# Single swaps in a nanobody against an XRE family regulator

Target, an XRE family transcriptional regulator from Alteromonadales: MQVKSFFTERLKQARQSMKISQKDLGIKIGIDPGSASGRMNHYETGRHMPDIAILKKMATELNVPVNYFFCESEESATLACLIDKLDENGKRKLIQLLQAK

Starting nanobody (VHH): QVQLQESGGGLVQAGGSLRLSCAASGRNIIVLTMGWYRQAPGKERELVATINLLGDTKYADSVRGRFTIARDNAKNTVYLQMNSLNPEDTAVYYCNANVMRPPGPLTEDYWGQGTQVTVSS

Backbone model:
């Protein structure tokens, strides 16, 4: 029995947001074109968990931080993406704003 | 889709002031950066001012000290206060918004239709 995880939901959401197919994403992260669609489908359905190297390549291609894949709430996933778009000065400013509350 | 509603342009004498407004609307959006660009006839579109959702601003050198950008995050609205206008400020002014739909990651730029600002001498 396959168990759906936050990882599978987040991978699917990011891929669909970028309007990229399972096959194309698989090819972009270095999976052989002949097996890319099947391998990516196994990741998205939770049949297989990618190793850290594949996770990093997925994160890079999908323009998300690696922690995005493990955010339990939509709010946390949204925050992960927002923070990742800030440079280091912006991140420092955000920390200061939260401390001033 | 996202829509930008611009207002506030017009004709003004040199030394005068105008205030431009632009409101971004759309379902389930986060507006990251808003700003104003301008294009005079025969010239390329150029940055005037931007403001991100943390309040960080950028200004073109030609408008620094004369123009002020401000933003109301609750209304997704940006304002450009233009003071000490001179004929060189004559252009079509375009609102720009960079938008993300939660949870991301994709962002897209949206542009207003443009509003004419004409400064007579």
């Amino acid at each position: 029995m396959q168990v759906k995880s936050f990882f599978t939901e987040r991978l699917k959401q990011a891929r669909q947001s970028m309007k990229i197919s399972q096959k194309d994403l698989g090819i972009k992260i270095g999976i052989d074109p002949g097996s890319a669609s099947g391998r990516m489908n196994h990741y998205e359905t939770g049949r297989h968990m990618p190793d850290i190297a594949i996770l990093k390549k997925m994160a890079t291609e999908l323009n998300v931080p690696v922690n995005y894949f493990f955010c339990e709430s939509e709010e946390s996933a949204t925050l992960a993406c927002l923070i990742d778009k800030l440079d280091e000065n912006g991140k420092r400013k955000l920390i200061q704003l939260l401390q001033a509350k | 889709q996202v829509q930008l509603q611009e207002s506030g342009g017009g004709l003004v004498q040199a030394g005068g002031s105008l205030r431009l407004s632009c409101a971004a609307s759309g379902r389930n959006i986060i507006v990251l950066t808003m700003g104003w660009y301008r294009q005079a006839p025969g010239k390329e579109r150029e940055l005037v001012a931007t403001i991100n959702l943390l309040g960080d601003t950028k200004y073109a050198d030609s408008v620094r000290g004369r123009f002020t950008i401000a933003r109301d995050n609750a209304k997704n609205t940006v304002y450009l206060q233009m003071n000490s206008l001179n004929p060189e400020d004559t252009a079509v002014y375009y609102c720009n918004a960079n938008v993300m739909r939660p949870p991301g990651p994709l962002t897209e730029d949206y542009w207003g239709q443009g509003t004419q600002v004409t400064v007579s001498s």

The site is mostly helical. The binder's CDR1 rests on target Leu82 and Lys85, and its CDR2 meets Leu86, Gly90 and Lys93. CDR3 covers target residues from Ala77 to Lys85 and reaches Ala14, Ser17, Met18 and Val64.

All structures and binding effects here are computed, and no binder was made or tested. Numbering is sequential along each chain and follows no antibody scheme. Each candidate carries one swap in the binder and is compared with the incumbent, the best design so far.

## 1. Asp56Asn

Asp56, in CDR2, forms a salt bridge with target Lys93. With asparagine there, the modelled interface deteriorates. The amide only grazes target Asp87, Asn89, Gly90 and Lys93, apparently gaining nothing to replace the ion pair.

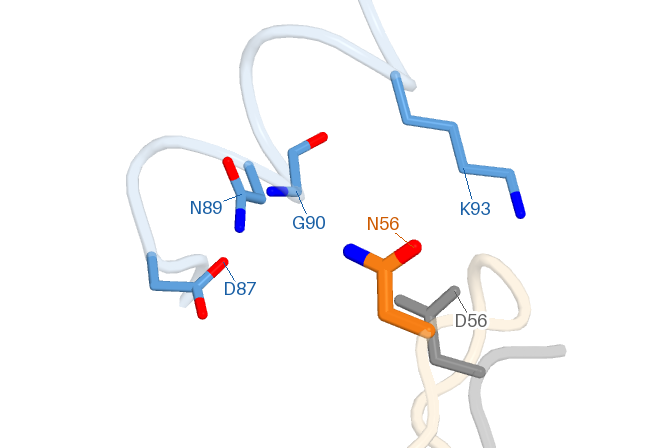
Asp56Asn near target Asp87, Asn89, Gly90 and Lys93, with the old side chain gray, the new one orange and target residues blue. The close-ups each come from a single predicted structure, whose polar contacts are dashed; some don't hold up in repeat predictions, and the text doesn't count them.

## 2. Asp56Gln

The same aspartate, paired with target Lys93, becomes glutamine. The modelled interface improves, and this candidate becomes the incumbent. Glutamine also gives up the salt bridge and brushes the same residues as asparagine. Its longer reach may matter, but the contacts do not explain the difference.

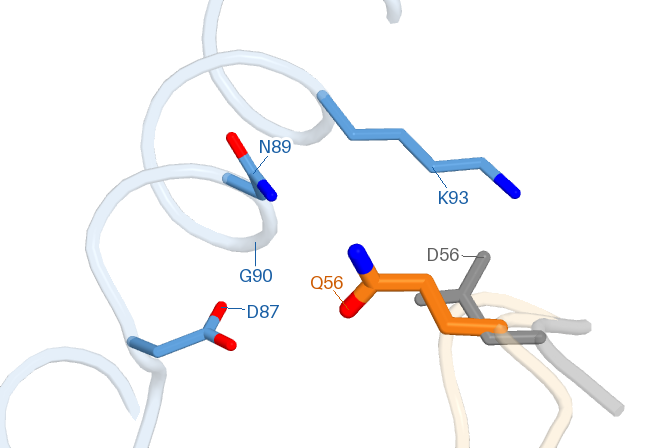
Asp56Gln beside target Asp87, Asn89, Gly90 and Lys93.

## 3. Pro103Ile

Isoleucine replaces CDR3's Pro103, which lies against target Glu74 and Ala77 in the incumbent. The modelled interface deteriorates sharply. No reliable pose emerges, so new contacts cannot be assigned. Proline restricts the backbone, and the loop may depend on that constraint.

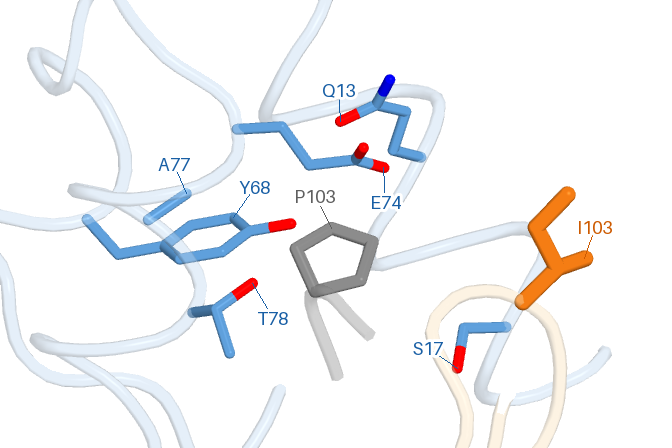
Pro103Ile laid onto the earlier design's pose, near target Gln13, Glu74, Ala77 and Thr78.

## 4. Leu54Val

Leu54, in CDR2, contacts target Leu86, Gly90 and Leu94, and its backbone hydrogen-bonds to Lys93. Shortening it to valine improves the modelled interface, and the swap is carried forward. Valine keeps those contacts and adds packing against target Lys93 and Leu97, while binder Gln56 gains a hydrogen bond to target Asp87. The compact side chain probably lets CDR2 settle closer to this largely nonpolar patch.

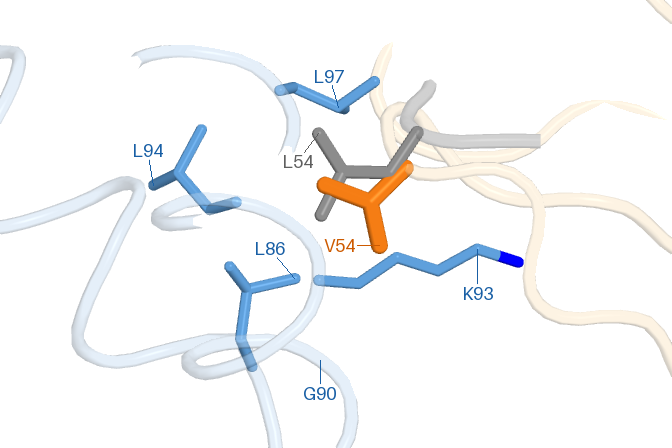
Leu54Val among target Leu86, Gly90, Lys93, Leu94 and Leu97.

## 5. Pro103Thr

Pro103, still against target Glu74 and Ala77, becomes threonine. The modelled interface deteriorates. Threonine merely skims target Gln13. Binder Pro102 trades packing on target Thr78 for a backbone hydrogen bond, and binder Leu32 and Pro105 lose target Lys85 and Met18, respectively. Both polar and nonpolar replacements thus fall short, suggesting that the ring itself matters.

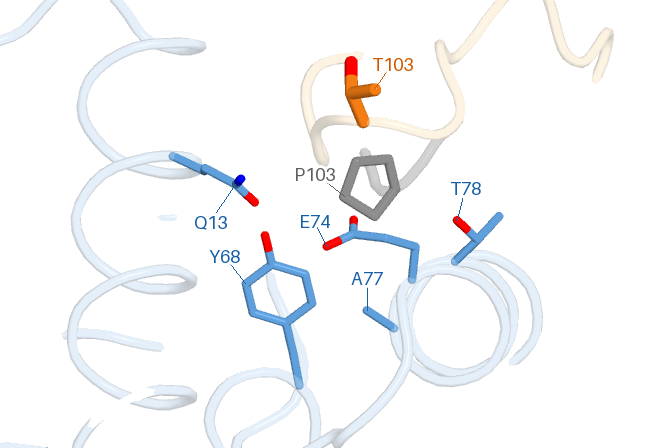
Pro103Thr with target Gln13, Tyr68, Glu74, Ala77 and Thr78.

## 6. Val54Glu

Glutamate replaces Val54, which sits among target Leu86, Gly90, Lys93, Leu94 and Leu97. A large deterioration of the modelled interface follows. Glutamate retains only Leu86 and brings its charge close to target Asp87. Binder Met100 and Thr107 also lose target Cys81 and Lys85, respectively. Lost nonpolar packing and repulsion between like charges probably both contribute.

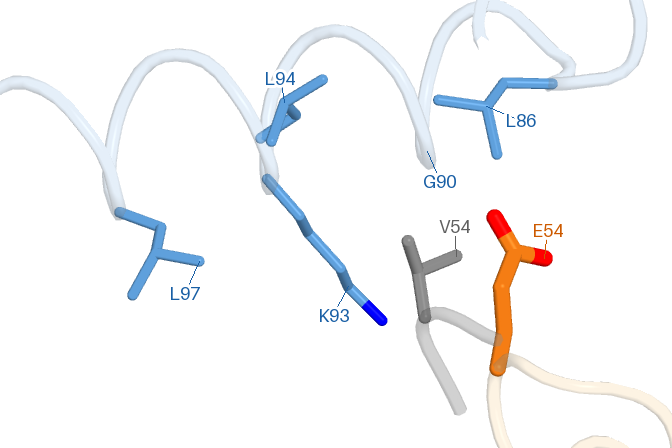
Val54Glu facing target Leu86, Gly90, Lys93, Leu94 and Leu97.

## 7. Pro102Gln

Pro102, in CDR3, rests on target Thr78. When it becomes glutamine, the modelled interface deteriorates. The new residue makes no lasting contact with the target, and binder Thr107 loses target Lys85. A more flexible loop may hold its neighbouring residues less well.

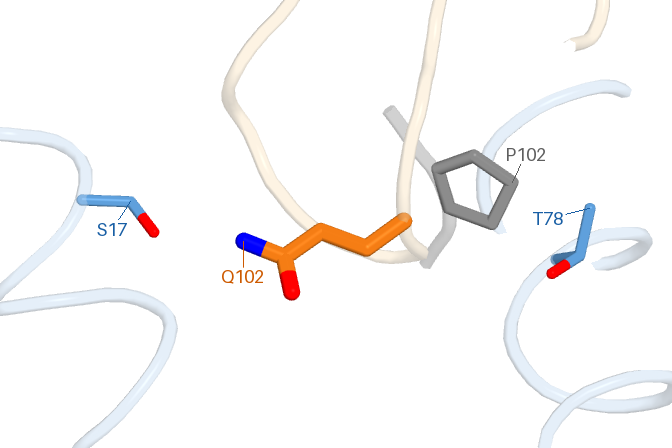
Pro102Gln near target Ser17 and Thr78.

## 8. Leu32Tyr

CDR1's Leu32, which leans on target Lys85, is swapped for tyrosine. The modelled interface deteriorates severely. Tyrosine finds no stable partner. Binder Leu53 and Met100 gain target Leu86 and Thr78, respectively, but binder Ile30, Val54 and Pro102 each lose a contact. The ring is probably too bulky here and displaces the binder.

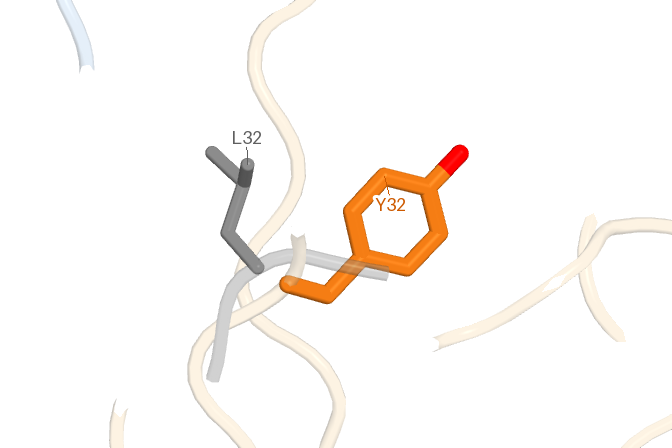
Leu32Tyr, with the old binder laid onto the new pose and no target residue close enough to be drawn.

## 9. Asn52Tyr

Asn52, in CDR2, lightly touches target Leu86. Tyrosine at this position makes the modelled interface deteriorate greatly. It only grazes target Lys85 and Leu86. Although binder Gln56 gains contacts along target residues 85 to 87, binder Ile30 and Leu32 lose their packing and Val54 its backbone hydrogen bond. Even a marginal position, it seems, can lack room for a large ring.

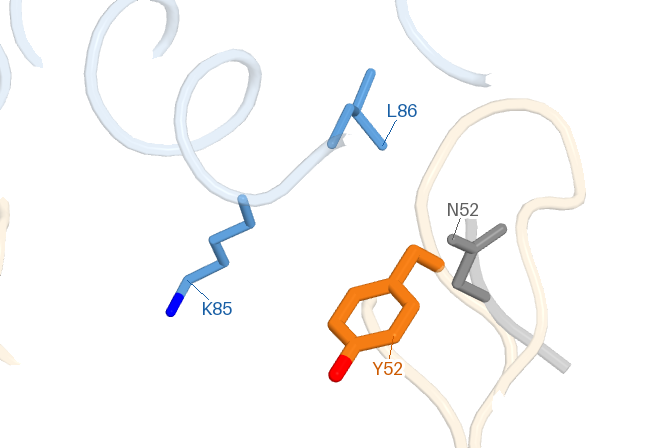
Asn52Tyr beside target Lys85 and Leu86.

## 10. Pro102Val

Valine replaces Pro102 and its contact with target Thr78. The modelled interface deteriorates. Valine hardly reaches Thr78, and although binder Gly104 gains a backbone hydrogen bond to target Gln13, binder Pro103 and Pro105 lose packing. Similar size and nonpolar character appear insufficient to preserve the loop's shape.

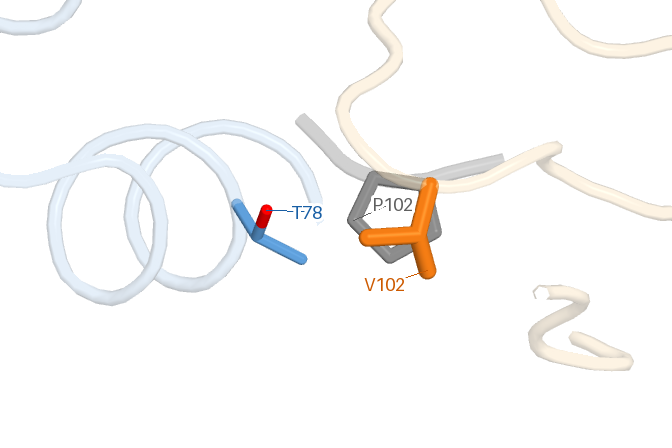
Pro102Val next to target Thr78.

## 11. Pro102Gly

This candidate puts glycine in place of Pro102, the residue resting on target Thr78. Again the modelled interface deteriorates. Only a faint contact with Thr78 remains. Together with glutamine and valine, this points to a role for proline's rigid ring in presenting the loop.

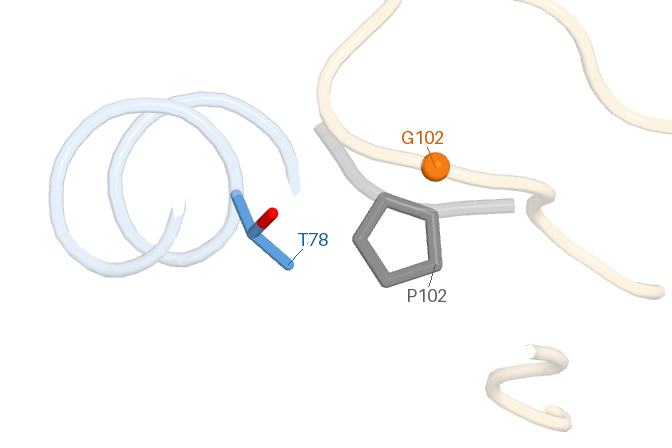
Pro102Gly next to target Thr78.

## 12. Thr107Ile

Thr107, in CDR3, lies against target Lys85. With isoleucine, the modelled interface is essentially unchanged, and the incumbent stands. Isoleucine makes the same contact, while binder Leu106 gains target Met18 and binder Pro102 loses target Thr78. Greater hydrophobicity seems to add little unless the side chain reaches new surface.

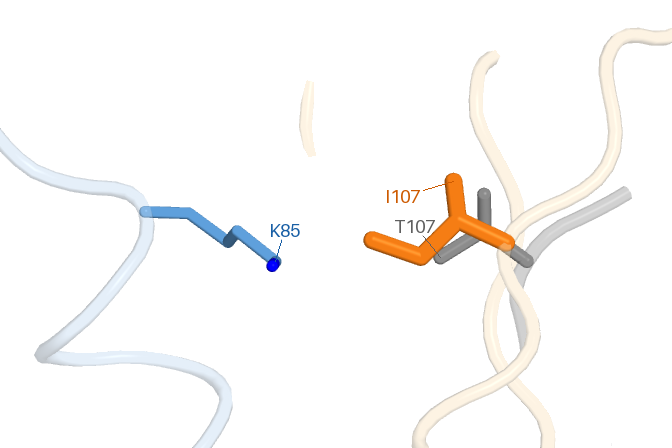
Thr107Ile against target Lys85.

## 13. Thr107Phe

Phenylalanine takes the place of Thr107, whose only partner is target Lys85. The modelled interface improves, giving a new incumbent. The ring spans target Cys81, Leu82 and Lys85. Binder Met100 shifts from the first two of these to target Thr78, which binder Pro102 leaves, and binder Pro105 gains target Tyr68. A broad aromatic face probably covers this helix better than the smaller side chains do.

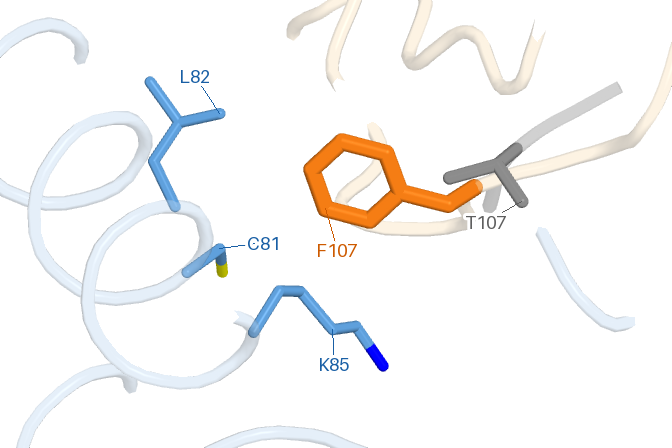
Thr107Phe at target Cys81, Leu82 and Lys85.

## 14. Phe107Ala

Phe107, spanning target Cys81, Leu82 and Lys85, is cut back to alanine. The modelled interface deteriorates. Alanine scarcely touches Lys85, binder Met100 moves from target Thr78 back to Leu82, and binder Pro103 loses target Gln13. This supports the inference that the ring's coverage provides the benefit.

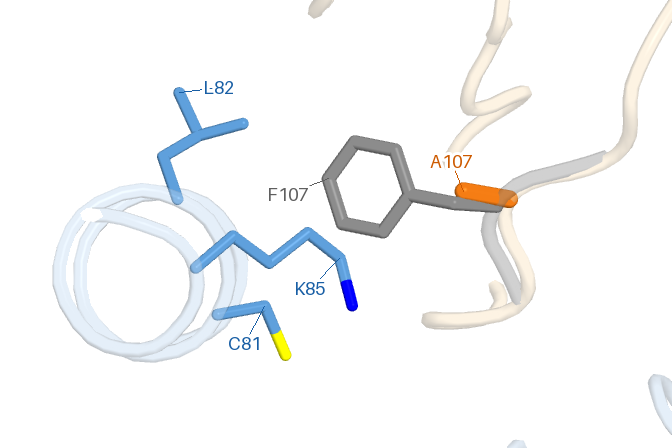
Phe107Ala at target Cys81, Leu82 and Lys85.

## 15. Val54Glu

Glutamate is tried at position 54 in the Phe107 incumbent, where valine contacts target Leu86, Lys93, Leu94 and Leu97. The modelled interface deteriorates steeply. This time no dependable pose is found. The added CDR3 packing apparently cannot offset a charge in the leucine patch.

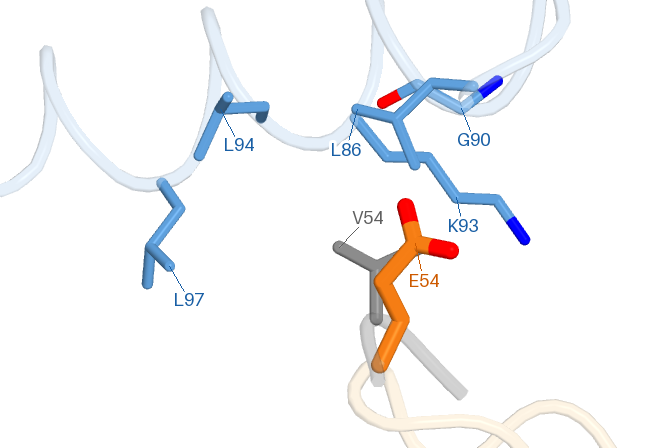
Val54Glu with target Leu86, Gly90, Lys93, Leu94 and Leu97.

## 16. Met100Leu

Met100, in CDR3, now rests on target Thr78. Swapping it for leucine leaves the modelled interface about level, so methionine stays. Leucine only brushes Thr78, and binder Pro103 loses target Gln13. These contacts may contribute little once Phe107 covers the adjoining surface.

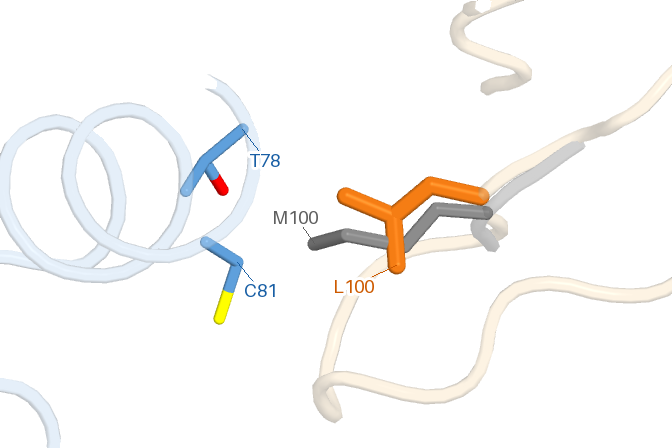
Met100Leu near target Thr78 and Cys81.

## What the target favors

The best design is candidate 13, carrying Leu54Val/Asp56Gln/Thr107Phe. Its modelled interface is greatly improved over the start and is predicted with confidence.

Final sequence: QVQLQESGGGLVQAGGSLRLSCAASGRNIIVLTMGWYRQAPGKERELVATINLVGQTKYADSVRGRFTIARDNAKNTVYLQMNSLNPEDTAVYYCNANVMRPPGPLFEDYWGQGTQVTVSS

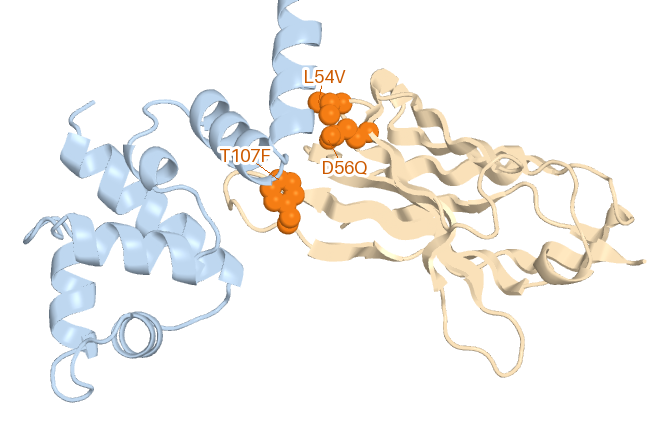
The final complex, with the target pale blue, the binder pale orange and the side chains that differ from the start as orange spheres.

The predictions favor nonpolar packing on two neighbouring patches. Target Leu86, Lys93, Leu94 and Leu97 prefer a compact hydrophobic residue at binder position 54, with valine ahead of leucine. Target Cys81, Leu82 and Lys85 prefer a broad ring at binder position 107, with phenylalanine ahead of threonine, isoleucine and alanine. At the edge, binder position 56 favors glutamine, which hydrogen-bonds to target Asp87 in the final model, over aspartate or asparagine.

The predictions also favor keeping binder Pro102 and Pro103, probably to shape CDR3, and Leu32 against target Lys85. Binder position 100 accepts methionine or leucine. Binder Ile30, on target Thr78 and Leu82, Pro105, on Ala14, Val64 and Tyr68, and Leu106, on Ser17, complete the interface, but they were not varied.

The swaps predicted to be most costly, and so best avoided, are glutamate at binder position 54, tyrosine at 32 or 52, and isoleucine at 103.